Engineer: How does a small helical protein hold a surface that sets two tryptophans among charges of both signs, beside a proline-rich loop? It needs greasy contact for the rings and correctly placed charges around them. The target is a DUF2314 domain-containing protein from Deinococcus, and the binder is a 77-residue minibinder.

Target sequence: MRWPEYDRDGFELLSAEERHAANPDTFWIPDVQVRSSLRRGQAAKLLFDIQFQEDGKPMLGTERMWVIVSRREGDVYVGVLDSVPRTTAPGDPLQTGVEVPFLPEHVCDAGNPPQEYSNGRLEQPAVRRWT
Starting binder sequence: QKNRIFTAEEVLGLARLYAKREPIKSPMVDQEAAKFVEKIGKDRFSEEDLAVIAYNIFGDDDVDFSEFSAEEIAAFQ

A model of the two together, with the target as the first chain:
């Protein structure tokens, strides 16, 4: 499974583990056991580093957004973006409903939305499958 | 009001107010706020405590809590 690329996908994921290690008292992440045991229907918060245009110049901006876990392929999670990106433009590949691959190291928070909420996201066809 | 002190319930109400005011959609605000309140483990929360909580929930640690009146916070308790 390939990883996100700025020039192809409009974003990359930042390591929440690295950010926590650099700022242990002020940037908190779940224990690795929690981040490594997510199941379909649970939510993971990821650090999206998004490439956008400002005054004709390429810029990077970080958004903390939630995905709903759809499945795991080997050691790689696939989630469906549930949040609405603020920094993307219409037609950009990163949008609500696209699939996003991630690892436990990318997870800065985890949670259990109501089952009906997760089912609503996951029963819809993904806007774009990860390929 | 500088150096305000907040209860856990007020912190939860502030998180909900901020989530509604900002165009940040989070289905997990209540779970995150409760978790981070528990992690600090105090009965009384300073504005500095709230800044760390806001940073972890929203990615923004310069929120001005003086913008919310006691009445506004109480409406979400």
């Amino acid at each position: 499974m390939r990883w996100p690329e700025y020039d192809r996908d409009g974003f990359e994921l930042l390591s929440a583990e690295e950010r926590h290690a650099a700022n242990p008292d002020t940037f908190w992440i779940p224990d690795v056991q929690v981040r490594s045991s997510l199941r379909r229907g649970q939510a993971a918060k990821l650090l999206f580093d998004i490439q956008f245009q400002e005054d004709g110049k390429p810029m990077l901006g970080t958004e903390r957004m939630w995905v709903i876990v759809s499945r795991r392929e080997g050691d790689v999670y696939v989630g469906v973006l549930d949040s609405v990106p603020r920094t993307t433009a219409p037609g950009d590949p990163l949008q609500t409903g696209v699939e996003v691959p991630f690892l436990p190291e990318h997870v800065c928070d985890a949670g259990n939305p109501p089952q009906e909420y997760s089912n609503g996201r996951l029963e819809q066809p993904a806007v774009r499958r990860w390929t | 009001q500088k150096n305000r002190i907040f209860t856990a319930e007020e912190v939860l109400g502030l998180a909900r107010l901020y989530a509604k005011r900002e165009p940040i959609k989070s289905p997990m605000v209540d779970q995150e706020a409760a978790k981070f309140v528990e992690k600090i483990g105090k009965d009384r929360f300073s504005e500095e405590d709230l800044a760390v909580i806001a940073y972890n929930i929203f990615g923004d640690d310069d929120v001005d809590f003086s913008e919310f009146s006691a009445e506004e916070i109480a409406a979400f308790q």

Analyst: Everything here, structures and outcomes alike, is computed; none of it has been measured. In the starting model, the binder's helix 2 covers the target's Trp28 and Trp66, with Glu32 facing Lys45 and Lys35 facing Asp109. Helix 3 lies along Thr26, Trp28, Lys45 and Arg64.

Engineer: The first mutant carries Q31K in helix 2 and I57V in helix 3. What happens?

Analyst: Gln31's side chain hydrogen-bonds to the backbone of target Asn112, and Ile57 bonds to Lys45 through its own backbone. The pair is predicted to diminish binding sharply, so the start remains the running best. The model finds no dependable placement, so no new contacts can be read. Swapping a neutral amide for a charge may be part of the cause.

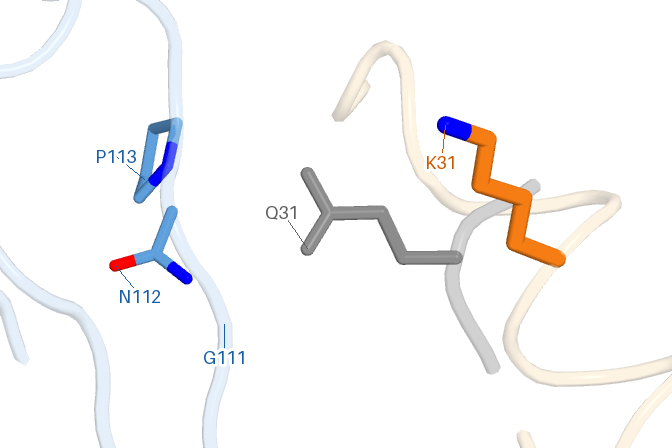
Close-up of Q31K near target residues Gly111, Asn112 and Pro113, with the old side chain gray, the new one orange and the target blue. The close-ups each come from a single predicted structure, whose polar contacts are dashed; a bond that most other predictions lack is treated as absent in the text.

Engineer: Next, E32Y in helix 2 with G59S in a loop?

Analyst: Glu32 forms a salt bridge with target Lys45 and packs on Trp66 and Asp109, although its charge sits close to that aspartate's. Gly59 makes only slight contact with Arg64. By the model, this mutant is much less likely to bind, and its pose is unreliable. Tyrosine has no negative charge to offer Lys45, a plausible reason for the loss.

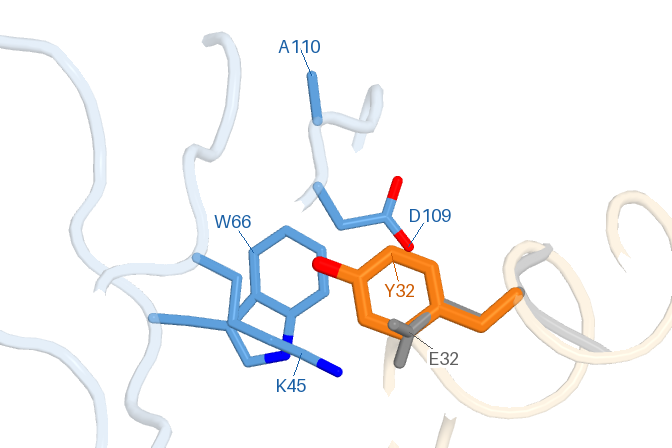
E32Y, laid onto the earlier design's pose, near target residues Lys45, Trp66, Asp109 and Ala110.

Engineer: And Q31E together with V52M, in helices 2 and 3?

Analyst: Gln31 holds the Asn112 backbone, while Val52 packs on target Thr26 and Trp28. Predicted affinity falls steeply, and the running best stands. Again the binder has no trustworthy position. Glutamate, like lysine before it, puts a charge where a neutral side chain was, but the two substitutions can't be separated.

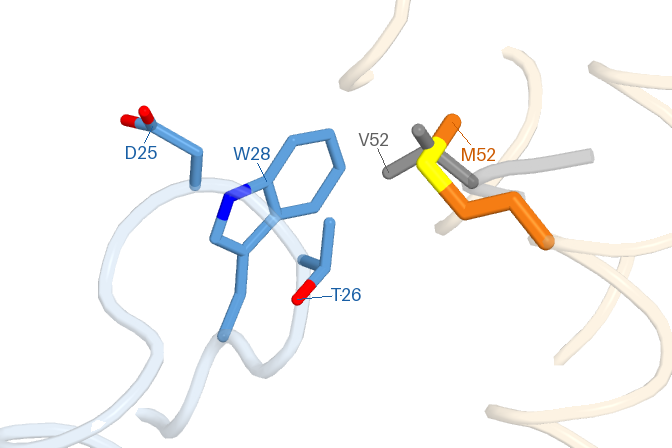
Close-up of V52M near target residues Asp25, Thr26 and Trp28.

Engineer: What about M28Q and K39E, both in helix 2?

Analyst: Met28 packs on target Ala43, Trp66, Gly111, Asn112 and Pro113; Lys39 lies against Trp28. The double substitution is computed to be strongly unfavorable, with no settled interface to inspect. Glutamine is more polar than methionine, which probably suits this largely nonpolar patch less well.

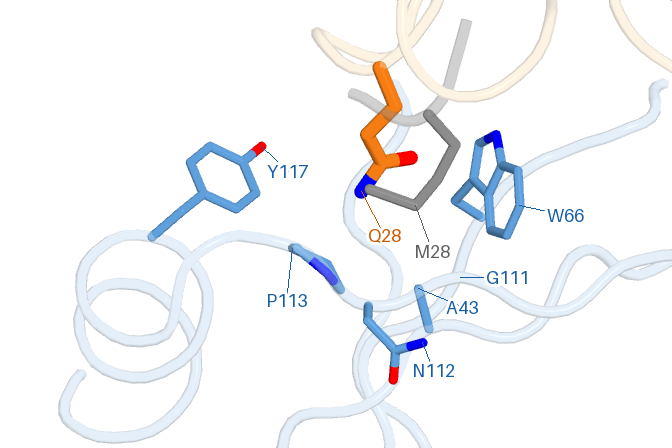
Close-up of M28Q near target residues Ala43, Trp66, Gly111, Asn112, Pro113 and Tyr117.

Engineer: Then E32I with K35Q, which touches both charged positions?

Analyst: Glu32 pairs with Lys45. Lys35 pairs with Asp109 and also bonds to the backbone of Ala110. Losing both charges is predicted to diminish binding severely, and the model can't place the mutant. The likely reason is that neither replacement can form a salt bridge.

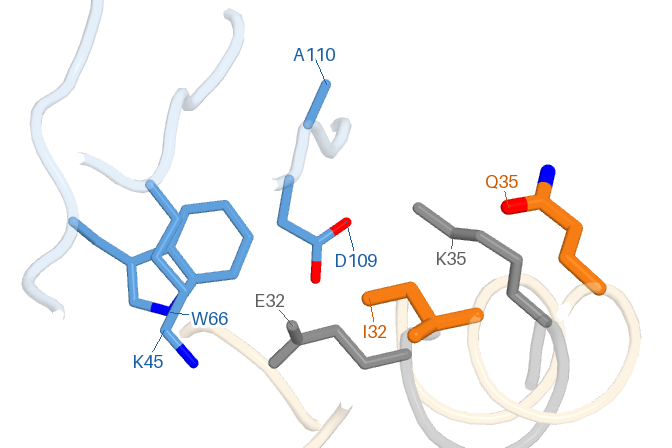
Close-up of E32I and K35Q near target residues Lys45, Trp66, Asp109 and Ala110.

Engineer: Now S26V, in the loop before helix 2, and A54L in helix 3?

Analyst: Ser26 hydrogen-bonds to target Trp66, while Ala54 has no steady target contact. This pair is predicted to boost binding greatly, and both substitutions carry forward. Val26 packs on Trp66, Pro113 and Tyr117, and its backbone bonds to Asp82 and Tyr117. Leu54 still touches nothing steadily. A nonpolar side chain plausibly suits those rings, though the gain can't be assigned to either substitution alone.

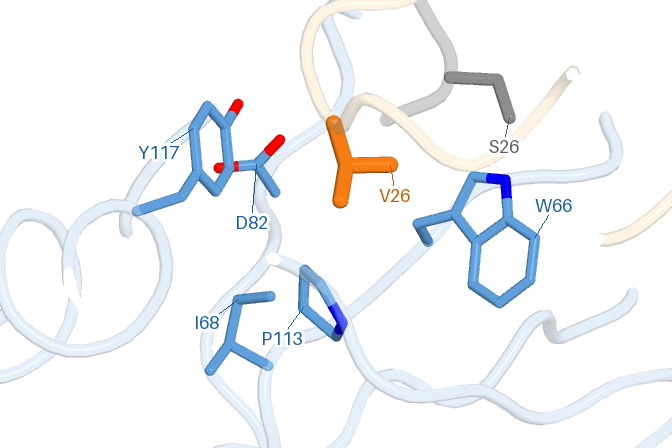
S26V, with the old binder laid onto the new pose, near target residues Trp66, Ile68, Asp82, Pro113 and Tyr117.

Engineer: On that background, E22Q in helix 1 and V52Y in helix 3?

Analyst: Glu22 makes a salt bridge with target Arg86, and Val52 packs on Thr26 and Trp28. By the model, the mutant is far less likely to bind, so the running best is unchanged. No reliable contacts remain to compare. Glutamine lacks the charge that pairs with Arg86, which may contribute.

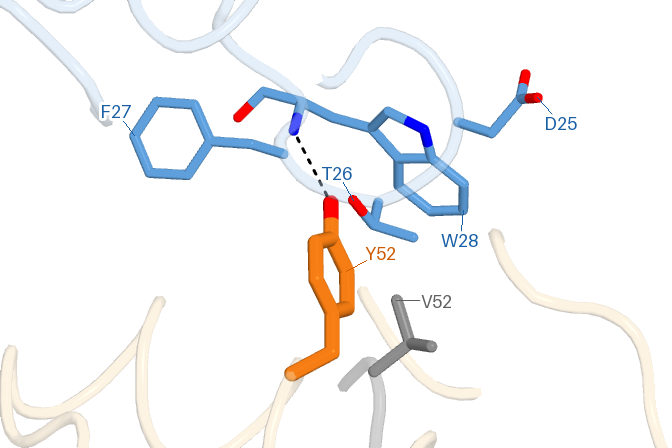
Close-up of V52Y near target residues Asp25, Thr26, Phe27 and Trp28.

Engineer: Y55Q and I57Y, both in helix 3?

Analyst: Tyr55 packs on target Phe27 and Arg64 and hydrogen-bonds to Arg64 through both side chain and backbone. Ile57 reaches Lys45 by a backbone bond. Predicted affinity drops heavily, and the pose is lost. With both residues changed and no interface to read, the cause stays open.

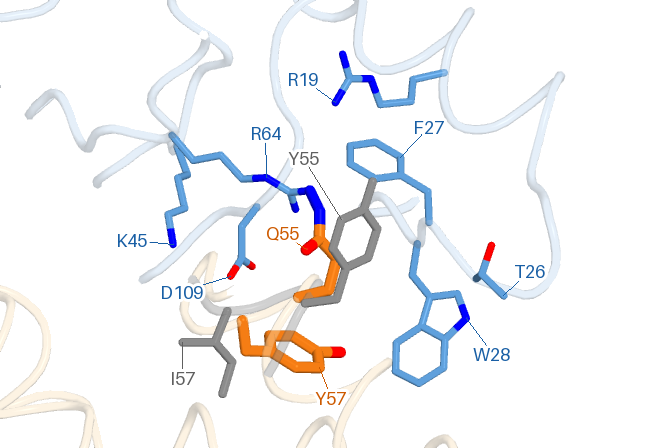
Close-up of Y55Q and I57Y near target residues Arg19, Thr26, Phe27, Trp28, Lys45, Arg64 and Asp109.

Engineer: P27M in the loop, with V52M returning in helix 3?

Analyst: Pro27 packs on target Pro114 and Tyr117, and Val52 on Thr26 and Trp28. The combination is computed to be highly unfavorable, yet both methionines keep those same contacts. Elsewhere, Glu22 loses its salt bridge with Arg86 and Pro23 its packing there, while Ile24 gains contact with Trp66, Asp82 and Tyr117. The lost charge pair may matter, but the contacts don't settle it.

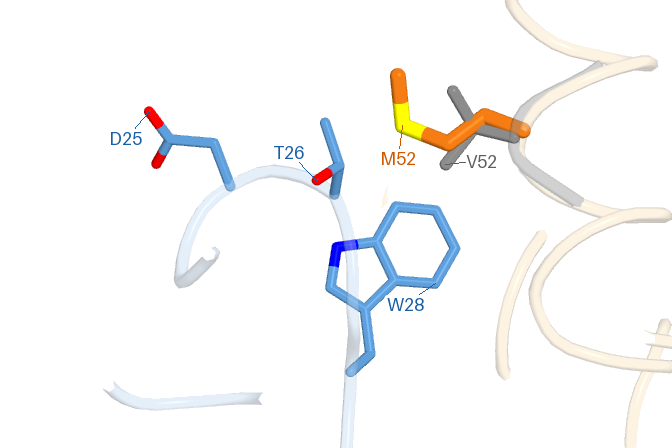
Close-up of V52M near target residues Asp25, Thr26 and Trp28.

Engineer: P23A in the loop and M28L in helix 2?

Analyst: Pro23 packs on target Arg86; Met28 packs on Trp66, Gly111 and Pro113. The mutant is more likely to bind, by the model, and becomes the running best with both substitutions. Ala23 touches nothing steadily, while Leu28 keeps Met28's contacts and adds Asn112. Lys25 also moves out of reach of Arg121, a like charge, which might help. Neither substitution is tested alone.

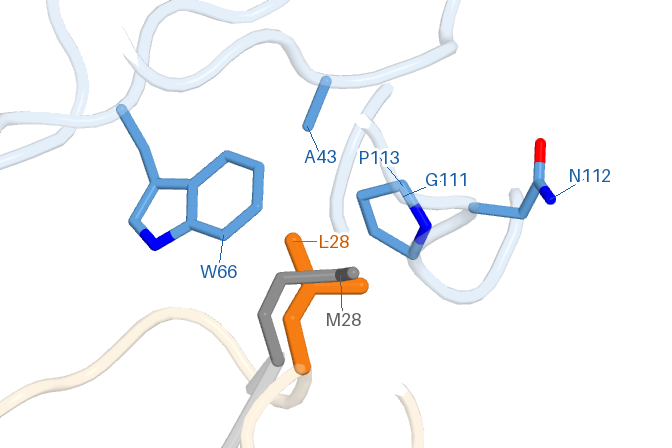
Close-up of M28L near target residues Ala43, Trp66, Gly111, Asn112 and Pro113.

Engineer: V26T, with L28M putting methionine back?

Analyst: Val26 packs on target Trp66 and Tyr117 and has a backbone bond to Tyr117. Leu28 covers Trp66, Gly111, Asn112 and Pro113. Together the substitutions are predicted to boost binding again, and both are kept. Thr26 retains only the Trp66 contact, whereas Met28 keeps all of leucine's and adds Ala43. That extra nonpolar contact may outweigh what position 26 gives up.

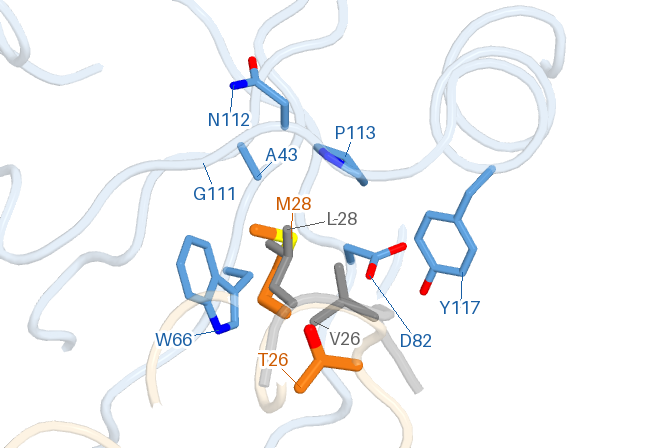
Close-up of L28M and V26T near target residues Ala43, Trp66, Asp82, Gly111, Asn112, Pro113 and Tyr117.

Engineer: Q31R in helix 2 and G59H in the loop after helix 3?

Analyst: Gln31 bonds to the Asn112 backbone, and Gly59 only grazes Arg64. Predicted affinity falls, so the pair is dropped. Arg31 keeps the bond, and His59 gains packing on Thr62 and Arg64 plus a hydrogen bond to Arg64. Meanwhile Thr26 loses Trp66 and Met28 loses Ala43. New contacts at the edge apparently don't make up for weaker ones at the center.

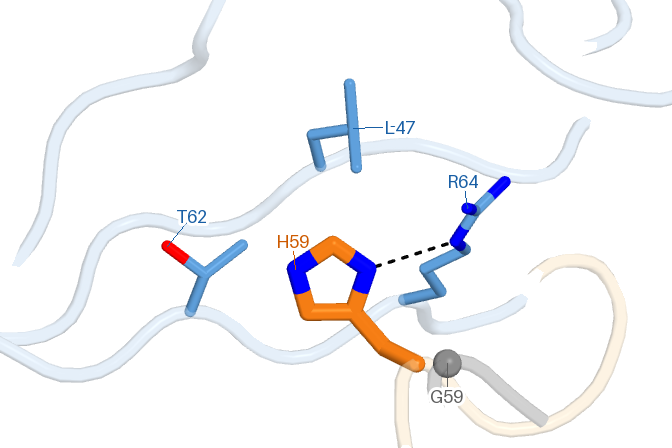
Close-up of G59H near target residues Leu47, Thr62 and Arg64.

Engineer: Y55L in helix 3, with S66A in a distant loop?

Analyst: Tyr55 packs on target Arg64 and bonds to it through side chain and backbone; Ser66 has no steady contact. The model sees essentially no change in binding, and the running best is kept. Leu55 retains just the backbone bond, and Ala66 still touches nothing. Tyrosine's side-chain contacts therefore look dispensable here, perhaps because the backbone bond survives.

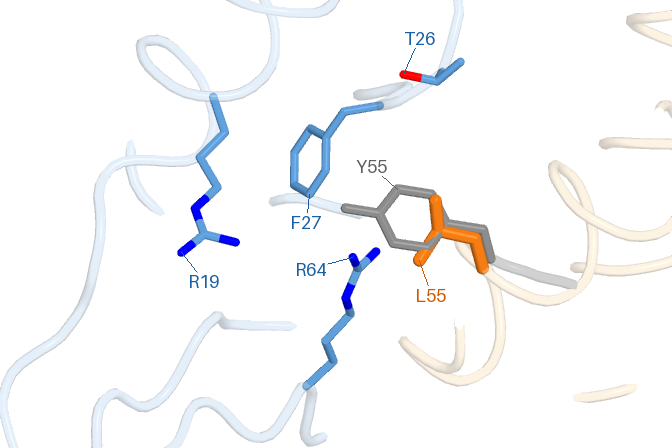
Close-up of Y55L near target residues Arg19, Thr26, Phe27 and Arg64.

Engineer: P27Q, paired with I57Y?

Analyst: Pro27 packs on target Pro114 and Tyr117, while Ile57's backbone bonds to Lys45. This mutant is predicted to bind far more weakly, and no dependable interface is modelled. Polar glutamine may suit the proline and tyrosine less well, but I57Y could equally be responsible.

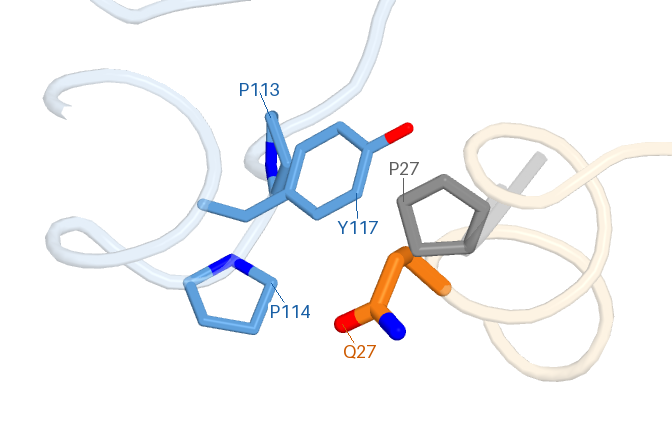
Close-up of P27Q near target residues Pro113, Pro114 and Tyr117.

Engineer: Y55H and N56Y, neighbors in helix 3?

Analyst: Tyr55 holds Arg64. Asn56's side chain bonds to the backbones of Thr26 and Trp28 and packs on Trp28, and its own backbone bonds to Lys45. The pair is computed to be very unfavorable. His55 preserves every Arg64 contact, so suspicion falls on Tyr56: it packs on Phe27, Trp28 and Asp109 but gives up the bonds to Thr26 and Lys45. The bulkier ring probably disturbs a snug polar fit.

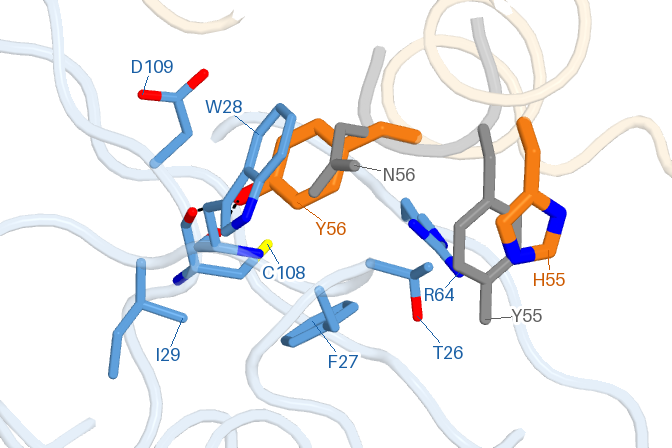
Close-up of N56Y and Y55H near target residues Thr26, Phe27, Trp28, Ile29, Arg64, Cys108 and Asp109.

Engineer: M28N and F36A, both in helix 2?

Analyst: Met28 covers target Ala43, Trp66, Gly111, Asn112 and Pro113, and Phe36 packs on Trp28. By the model, binding becomes much less likely. Asn28 reaches only Trp66, and Ala36 hardly meets Trp28. Both substitutions remove nonpolar bulk facing a tryptophan, the probable reason.

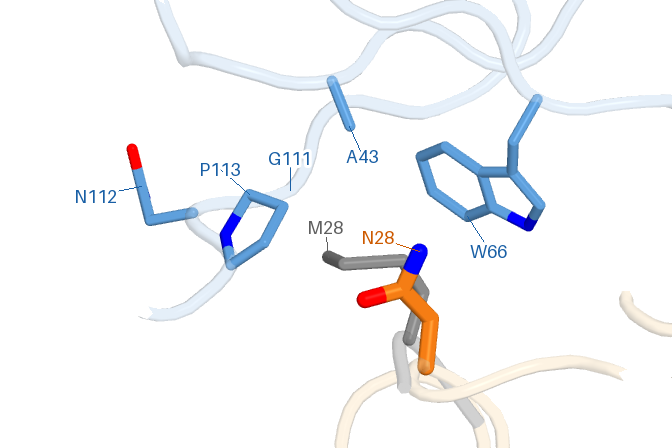
Close-up of M28N near target residues Ala43, Trp66, Gly111, Asn112 and Pro113.

Engineer: K25E in the loop, with M28A in helix 2?

Analyst: Lys25 brushes target Tyr117, and Met28 makes its usual broad contact. Predicted affinity falls dramatically. Glu25 only brushes Val84, and Ala28 keeps Trp66 alone. Pro27 also loses Tyr117, and Gln31 loses Asn112. Alanine is probably too small to fill methionine's place.

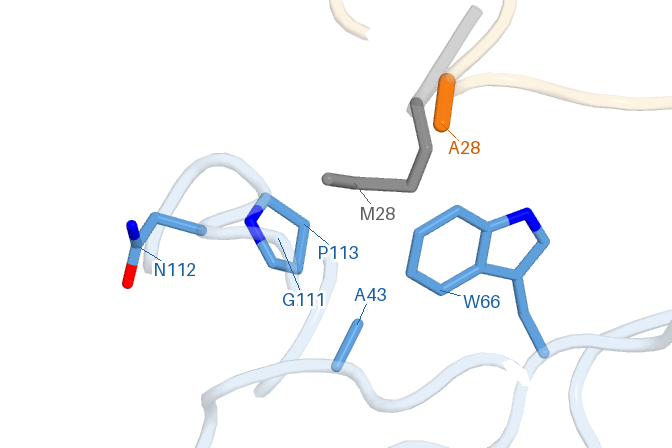
Close-up of M28A near target residues Ala43, Trp66, Gly111, Asn112 and Pro113.

Engineer: And E32R with K39W, in helix 2?

Analyst: Glu32 pairs with Lys45 and packs on Trp66 and Asp109; Lys39 packs on Trp28. The mutant is predicted to lose most of its binding, with no reliable pose. Arginine would bring a positive charge toward Lys45, a likely problem, though K39W may share the blame.

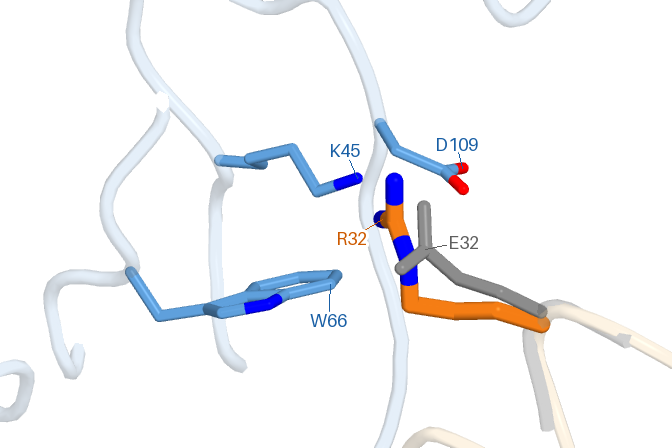
E32R, laid onto the earlier design's pose, near target residues Lys45, Trp66 and Asp109.

Engineer: So which design finishes as the overall best?

Analyst: The one that gained V26T and L28M. Relative to the start it carries P23A, S26T and A54L, with methionine at 28 as at the outset. It is predicted to bind far better than the start.

Final binder sequence: QKNRIFTAEEVLGLARLYAKREAIKTPMVDQEAAKFVEKIGKDRFSEEDLAVILYNIFGDDDVDFSEFSAEEIAAFQ

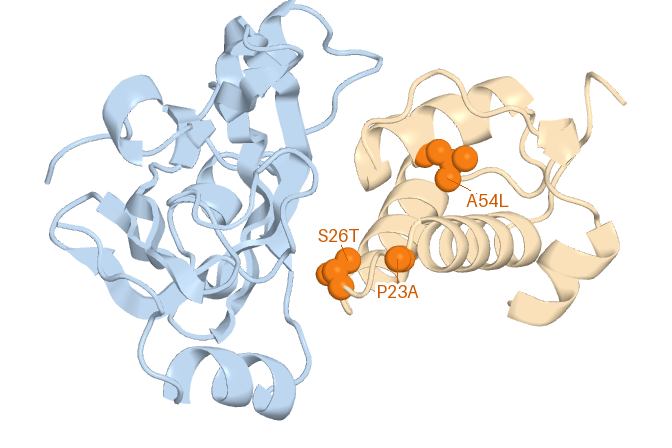
The whole final complex, with the target pale blue, the binder pale orange and the side chains that differ from the start shown as orange spheres.

Engineer: What, then, does this target want from a binder?

Analyst: The predictions favor a large, flexible nonpolar side chain at 28, against Trp66 and the Gly111 to Pro113 stretch. Methionine and leucine both serve, while glutamine, asparagine and alanine all appear in sharply weaker mutants. They also favor keeping Phe36 on Trp28.

Around that core, charge matters. Glutamate at 32 suits Lys45; tyrosine, isoleucine and arginine there all coincide with large losses. Lys35 opposite Asp109 and Glu22 opposite Arg86 look worth keeping, on thinner evidence. At 31, neutral glutamine is favored over lysine, glutamate or arginine.

In helix 3, the model favors a compact valine at 52 and asparagine at 56, while 55 tolerates leucine. Position 26 accepts valine or threonine in improved designs, and Pro27 is best left alone.

Engineer: How firm is that?

Analyst: Every mutant changes two residues, so most single-position lessons are inferences. The case is strongest at 28 and 32, where several different replacements agree. What to avoid, by these predictions, is shrinking or polarizing the contact at 28, removing the charge at 32, or trading central contacts for new ones at the edge.